Q: The target is the pyocin activator protein PrtN: MNTAFLLMAQYNGAAVVPLEKVCADYFSHLTPAKLSQKATAGEIDLPIVRIETSQKAARGVHLQDLAAWIDARRAAAQKENDQLQGRR

The starting design is a 78-residue minibinder: MSEKLRELMEKVIENSPPEQARDFVEVFNKLRGQLESSSPEEARELKRRVRRFLDTMEPEMSGPEKTFAELLRELIKD

Computed backbone of the complex, before any changes:
């Protein structure tokens, strides 16, 4: 799975990427608050984790979960493109 | 680049599908560049993070990914 290796290089080896960075890089049409709302509601299949136990704990995304989301979106886009091109 | 790194890179290219090999080369070059532009302390932290990533991924790695992991471990060797 190349995506996890590419993301590891992009995020300098971080295991958990801050939600704000993920939002800026992959969800630029949303605010971080909106991304979190959609993820919690199940509209976006992206688990959100708390980095600390404090009441205002920063939130993030596990690198492998982001990789899985990217791969799923790529697979969906490929299927749609195949349909537009008449391929099965 | 050391002789060992060259050998491992050749192995990665030979044992990986072309598109996957292209991505592996991109990752390798980016990490090498980051290490070269980093202070000693920054380089040590990056090496620890990469090592942790490789350890975490190892149970799920494919053959080509294992070969690439071997190359990365040599790159980050102290």
């Amino acid at each position: 799975m190349n995506t996890a290796f590419l993301l590891m290089a992009q995020y300098n080896g971080a295991a958990v990427v801050p939600l704000e960075k993920v939002c800026a890089d992959y969800f630029s049409h949303l605010t971080p608050a909106k991304l979190s709302q959609k993820a919690t509601a199940g509209e976006i299949d992206l688990p959100i984790v708390r980095i600390e136990t404090s009441q205002k704990a920063a939130r993030g995304v596990h690198l492998q979960d982001l990789a899985a989301w990217i791969d799923a979106r790529r697979a969906a886009a490929q299927k749609e493109n195949d349909q537009l091109q008449g391929r099965r | 680049m050391s002789e060992k790194l060259r050998e491992l890179m050749e192995k990665v290219i030979e044992n990986s599908p072309p598109e996957q090999a292209r991505d592996f080369v991109e990752v390798f070059n980016k990490l090498r560049g980051q290490l070269e532009s980093s202070s000693p302390e920054e380089a040590r932290e990056l090496k620890r993070r990469v090592r942790r990533f490789l350890d975490t991924m190892e149970p799920e790695m494919s053959g080509p990914e294992k070969t690439f992991a071997e190359l990365l471990r040599e790159l980050i060797k102290d």

How does it sit on the target?

A: All structures and binding outcomes here come from computation, with nothing measured. The binder's helices 2, 3 and 4 gather around the target's N-terminal helix. Binder Val27, Phe53, Glu65, Phe68 and Leu72 surround target Phe5, while binder Leu31 and Phe53 meet target Met8. At one end, binder Gln20 and Asp23 hydrogen-bond to target Asn2. At the other, binder Gln34, Leu46 and Arg49 engage the target loop around Asn12.

Q: The first trial is V27N+K30R. What happens?

A: In binder helix 2, Val27 rests against target Phe5 and Leu6, and Lys30 against target Ala9. The variant is expected to be a much weaker binder than the start, which remains the reference, meaning the best design so far. Asn27 hydrogen-bonds to the backbone of target Phe5, and Arg30 keeps the Ala9 contact. A polar amide may be costly in this hydrophobic spot, though this trial alone cannot separate the replacements.

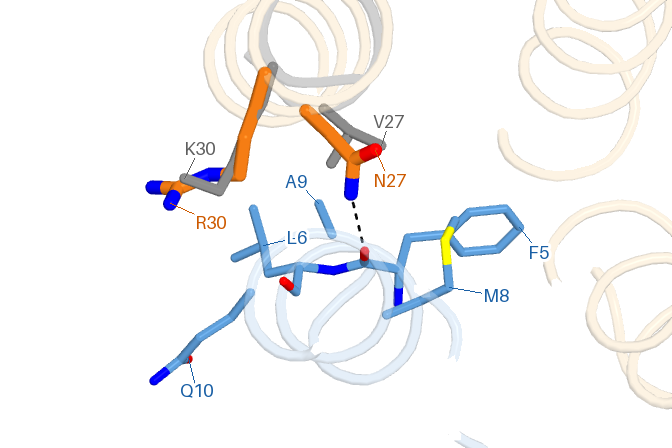
V27N+K30R, with old side chains in gray, new ones in orange, and target Phe5, Leu6, Met8, Ala9 and Gln10 in blue. Only one of the repeated predictions is pictured each time, with dashes for its possible hydrogen bonds; the text counts only contacts that most of the models share.

Q: What about R49N, in helix 3?

A: Arg49 hydrogen-bonds to the backbone of target Asn12 and lies against Gly13. A weaker binder is expected. Asn49 still touches Gly13 but loses the hydrogen bond, probably because it is too short to reach.

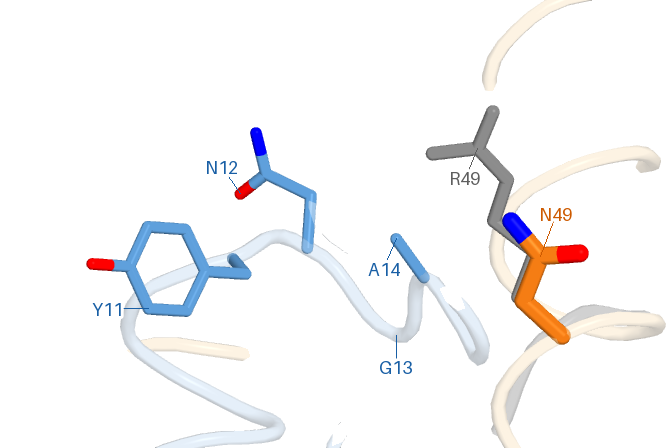
R49N beside target Tyr11, Asn12, Gly13 and Ala14.

Q: How does V27F fare?

A: It replaces the valine next to target Phe5 and Leu6, and the result is expected to be a far weaker binder. No reliable placement on the target emerges, so there are no new contacts to interpret. The ring may be too large for the space valine fills.

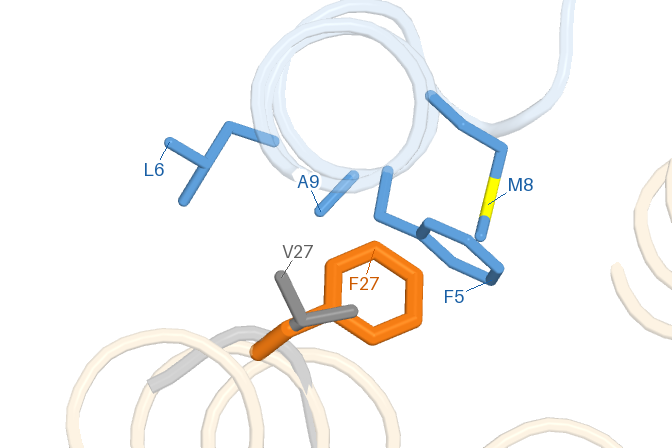
V27F laid onto the earlier design's pose, with target Phe5, Leu6, Met8 and Ala9.

Q: And E26A+E65N?

A: Binder Glu26 only grazes target Leu6, while Glu65, in helix 4, touches target Met1 and Phe5. Predicted binding is about the same, so the reference stays. Ala26 makes no lasting contact, and Asn65 keeps both partners, suggesting that neither negative charge is essential.

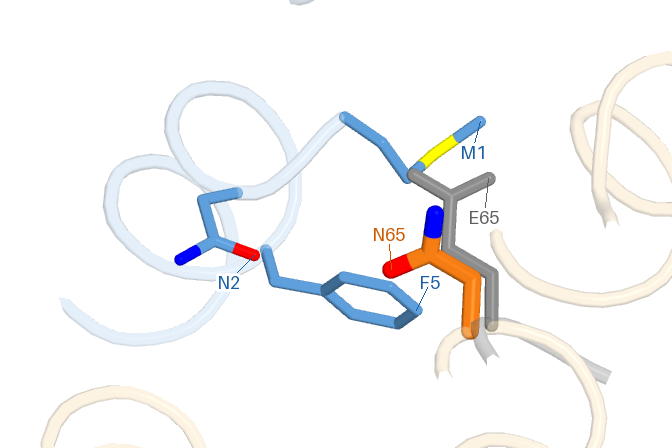
E65N with target Met1, Asn2 and Phe5.

Q: What does F53I do?

A: From helix 3, Phe53 spans target Ala4, Phe5, Met8 and Leu63. With isoleucine, the design is expected to be a weaker binder. Ile53 keeps Met8 and Leu63 and adds target Gly13, but gives up Ala4 and Phe5. Binder Leu31 also loses target Met8. A smaller, branched side chain apparently cannot cover this patch as the flat ring does.

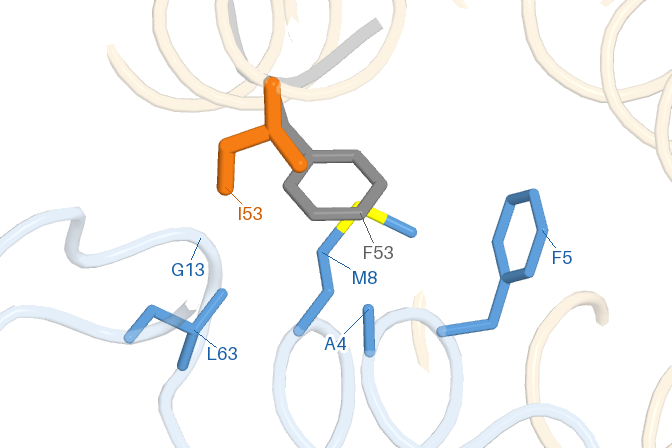
F53I among target Ala4, Phe5, Met8, Gly13 and Leu63.

Q: What comes of Q34M+F53R?

A: Besides replacing that ring, it removes helix 2's Gln34, which hydrogen-bonds to target Asn12 and the backbone of Ala9. The expectation is a weaker binder. Met34 touches Asn12 without either bond. Arg53 lies along target Met8, Gly13 and Ala15 and bonds to the Gly13 backbone, leaving Ala4, Phe5 and Leu63. Either the lost bonds or the lost aromatic cover could be responsible.

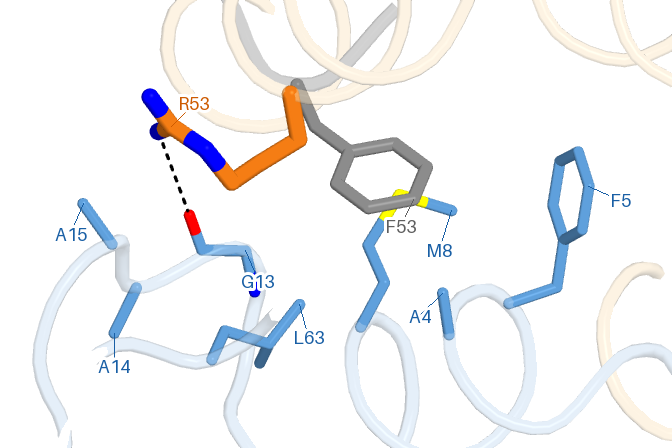
F53R with target residues including Phe5, Met8, Gly13, Ala15 and Leu63.

Q: What if K30R comes alone?

A: Lys30 leans on target Ala9, and arginine is expected to give a comparable binder, so it is not carried forward. Arg30 keeps the contact and adds a hydrogen bond to the Ala9 backbone, without evident benefit. That points to V27N as the likely problem in the first trial.

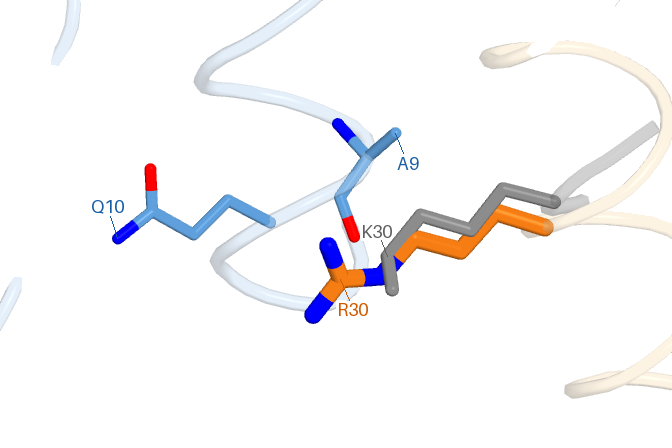
K30R next to target Ala9 and Gln10.

Q: How about F24L+Q34E?

A: Binder Phe24, in helix 2, brushes target Asn2 and Phe5, and Gln34 has its bonds to target Ala9 and Asn12. Expected binding hardly changes, and the start remains the reference. Leu24 settles against Phe5, while Glu34 loses the bonds and only skims Asn12. A gain may offset a loss, or those bonds may contribute little.

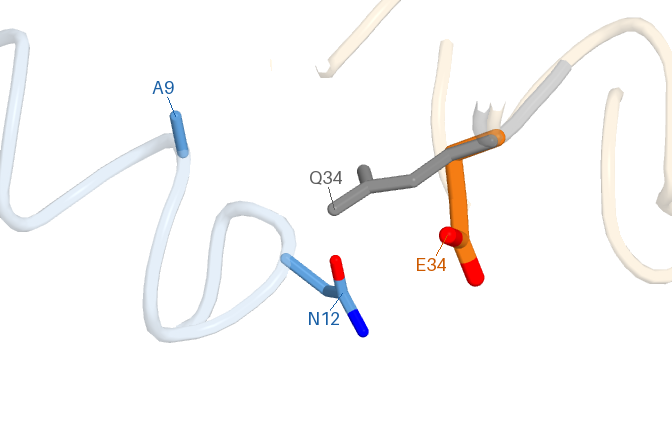
Q34E near target Ala9 and Asn12.

Q: And Q34K?

A: This replaces the same glutamine, bonded to target Asn12 and the Ala9 backbone. The variant is expected to be a stronger binder and becomes the reference. Lys34 preserves both bonds and also lies against Asn12. Its long chain plausibly adds packing while its amine still donates hydrogen bonds, which methionine and glutamate side chains cannot do.

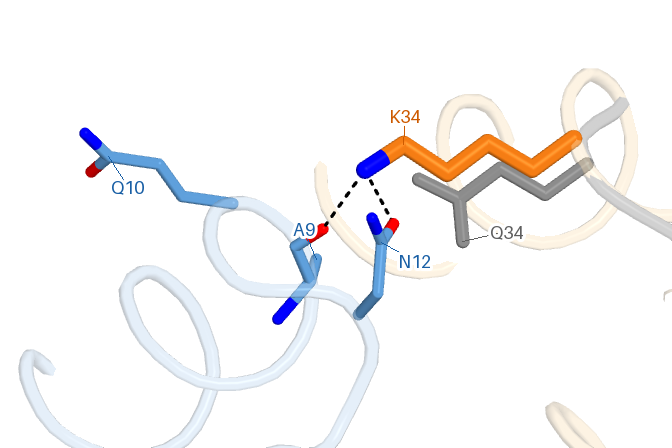
Q34K with target Ala9, Gln10 and Asn12.

Q: With Lys34 carried forward, what does V27W+F68V do?

A: Binder Val27 touches target Phe5 and Leu6, and Phe68 meets that same Phe5 from helix 4. A much weaker binder is expected, and its position on the target is uncertain. Tryptophan may crowd the site, as suspected for phenylalanine, while Val68 may leave a gap. Their separate effects are unknown.

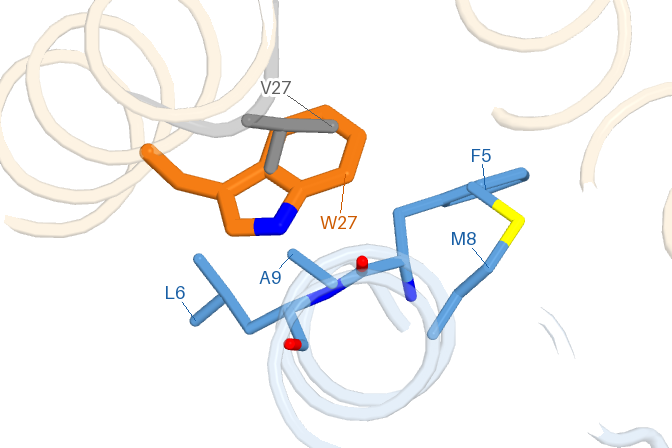
V27W with target Phe5, Leu6, Met8 and Ala9.

Q: What happens with K30I?

A: Lys30 sits against target Ala9. The variant is expected to be about as strong a binder as the reference, which stays. Ile30 touches Ala9 too. Since lysine, arginine and isoleucine all serve, this contact seems to depend little on charge.

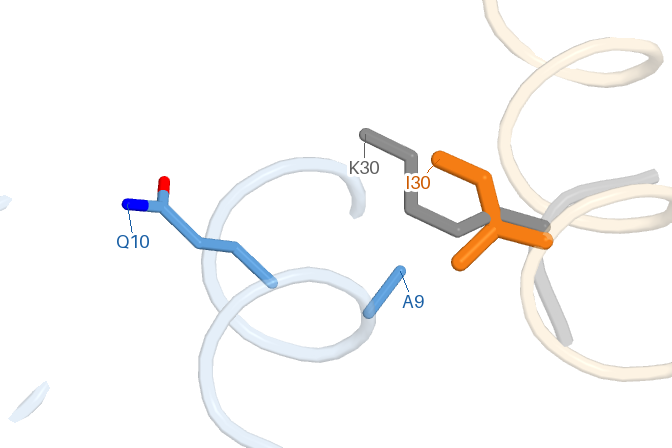
K30I beside target Ala9 and Gln10.

Q: And Q20S+K34R?

A: Gln20, in helix 2, touches and hydrogen-bonds to target Asn2, while Lys34 engages target Ala9 and Asn12. The prediction is a similar binder, and neither replacement is kept. Ser20 retains the Asn2 bond, and Arg34 reproduces lysine's bonds and packing, which probably explains why so little changes.

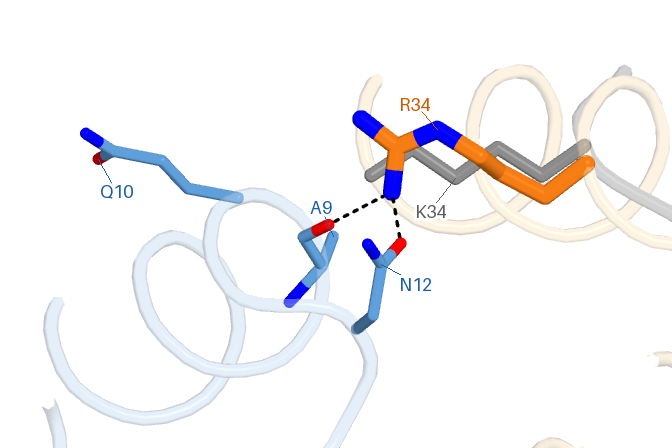
K34R with target Ala9, Gln10 and Asn12.

Q: How does F53L+M57T turn out?

A: Both lie in helix 3, with Phe53 covering target Ala4, Phe5, Met8 and Leu63, and Met57 touching target Gln64. This design is expected to be a far weaker binder, with no dependable bound arrangement. Losing the ring is a plausible cause given F53I, but Thr57, a branched residue less suited to helices, may contribute.

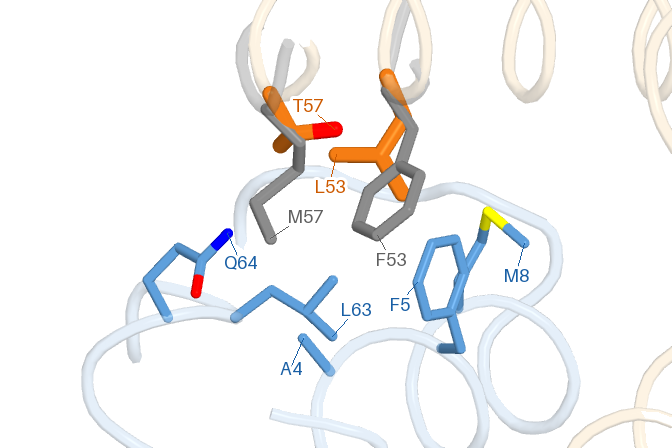
F53L+M57T with target Ala4, Phe5, Met8, Leu63 and Gln64.

Q: What about M57N+E65D?

A: In the reference, Met57 touches target Gln64 and Glu65 touches target Phe5. Together the replacements are expected to make a stronger binder, which becomes the new reference. Asn57 hydrogen-bonds to Gln64, Asp65 keeps Phe5, and both touch target Met1. Binder Phe24, Val50 and Phe53 also gain contacts with target Phe5, Met8 and Met1, respectively. The new bond and a closer fit from shorter side chains may both help, but neither replacement can be credited alone.

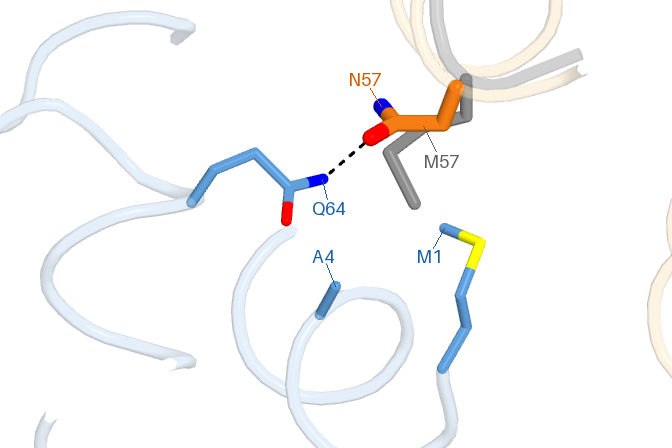
M57N with target Met1, Ala4 and Gln64.

Q: What does L46V do on that background?

A: Leu46, in helix 3, rests on target Asn12. The valine variant is expected to be a weaker binder and is set aside. Val46 scarcely reaches Asn12, and binder Lys34 loses its hydrogen bonds to that residue and to the backbones of target Ala9 and Gln10. Leucine may hold the target loop where the lysine can engage it.

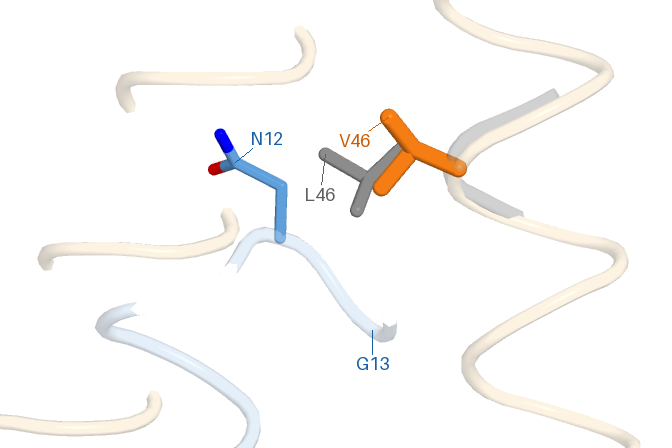
L46V beside target Asn12 and Gly13.

Q: And E60R?

A: Glu60, in helix 3, makes only glancing contact with target Met1. Predicted binding is essentially unchanged, so the reference stands. Arg60 does lie against Met1, but extra contact at this edge seems to add little.

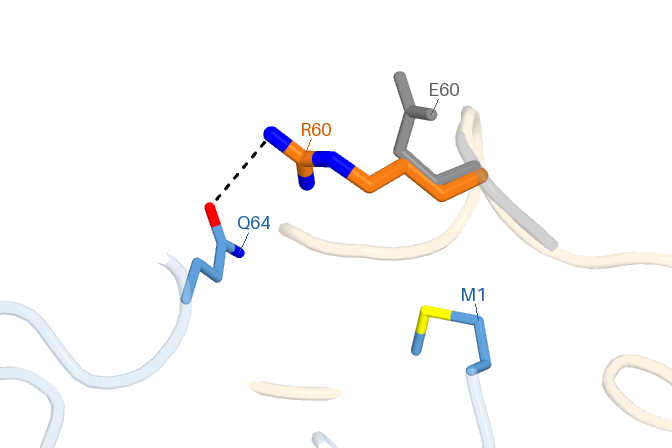
E60R near target Met1 and Gln64.

Q: Which design is best overall?

A: The one carrying Q34K+M57N+E65D, which has a confidently predicted interface and is expected to be a much stronger binder than the start: MSEKLRELMEKVIENSPPEQARDFVEVFNKLRGKLESSSPEEARELKRRVRRFLDTNEPEMSGPDKTFAELLRELIKD

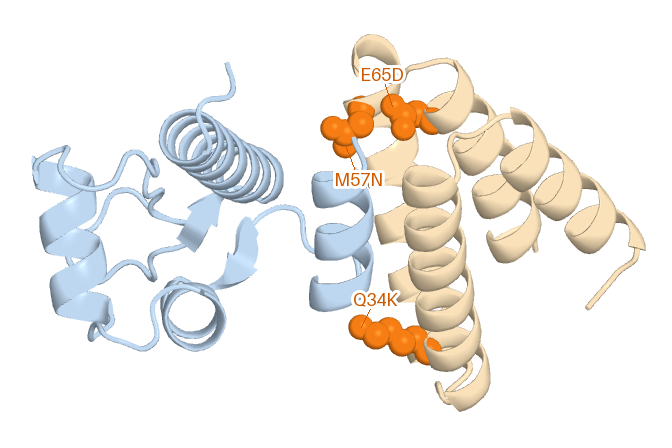
The whole final complex, with the target in pale blue, the binder in pale orange and side chains that differ from the start as orange spheres.

Q: What does this target want from a binder?

A: The predictions favor a snug hydrophobic surface around target Phe5, Leu6 and Met8, with a compact valine at binder position 27 and an aromatic ring at 53, alongside Leu31, Phe68 and Leu72. Near target Asn12, they favor long hydrogen-bond donors on the binder, lysine or arginine at 34 and arginine at 49, supported by Leu46. Near target Met1 and Gln64, they favor binder Asn57 and Asp65 as a pair. Binder positions 20, 26, 30 and 60 appear tolerant of the replacements tried. The predictions argue against polar or bulky residues at 27, removing the ring at 53, and shortening the side chains at 46 or 49.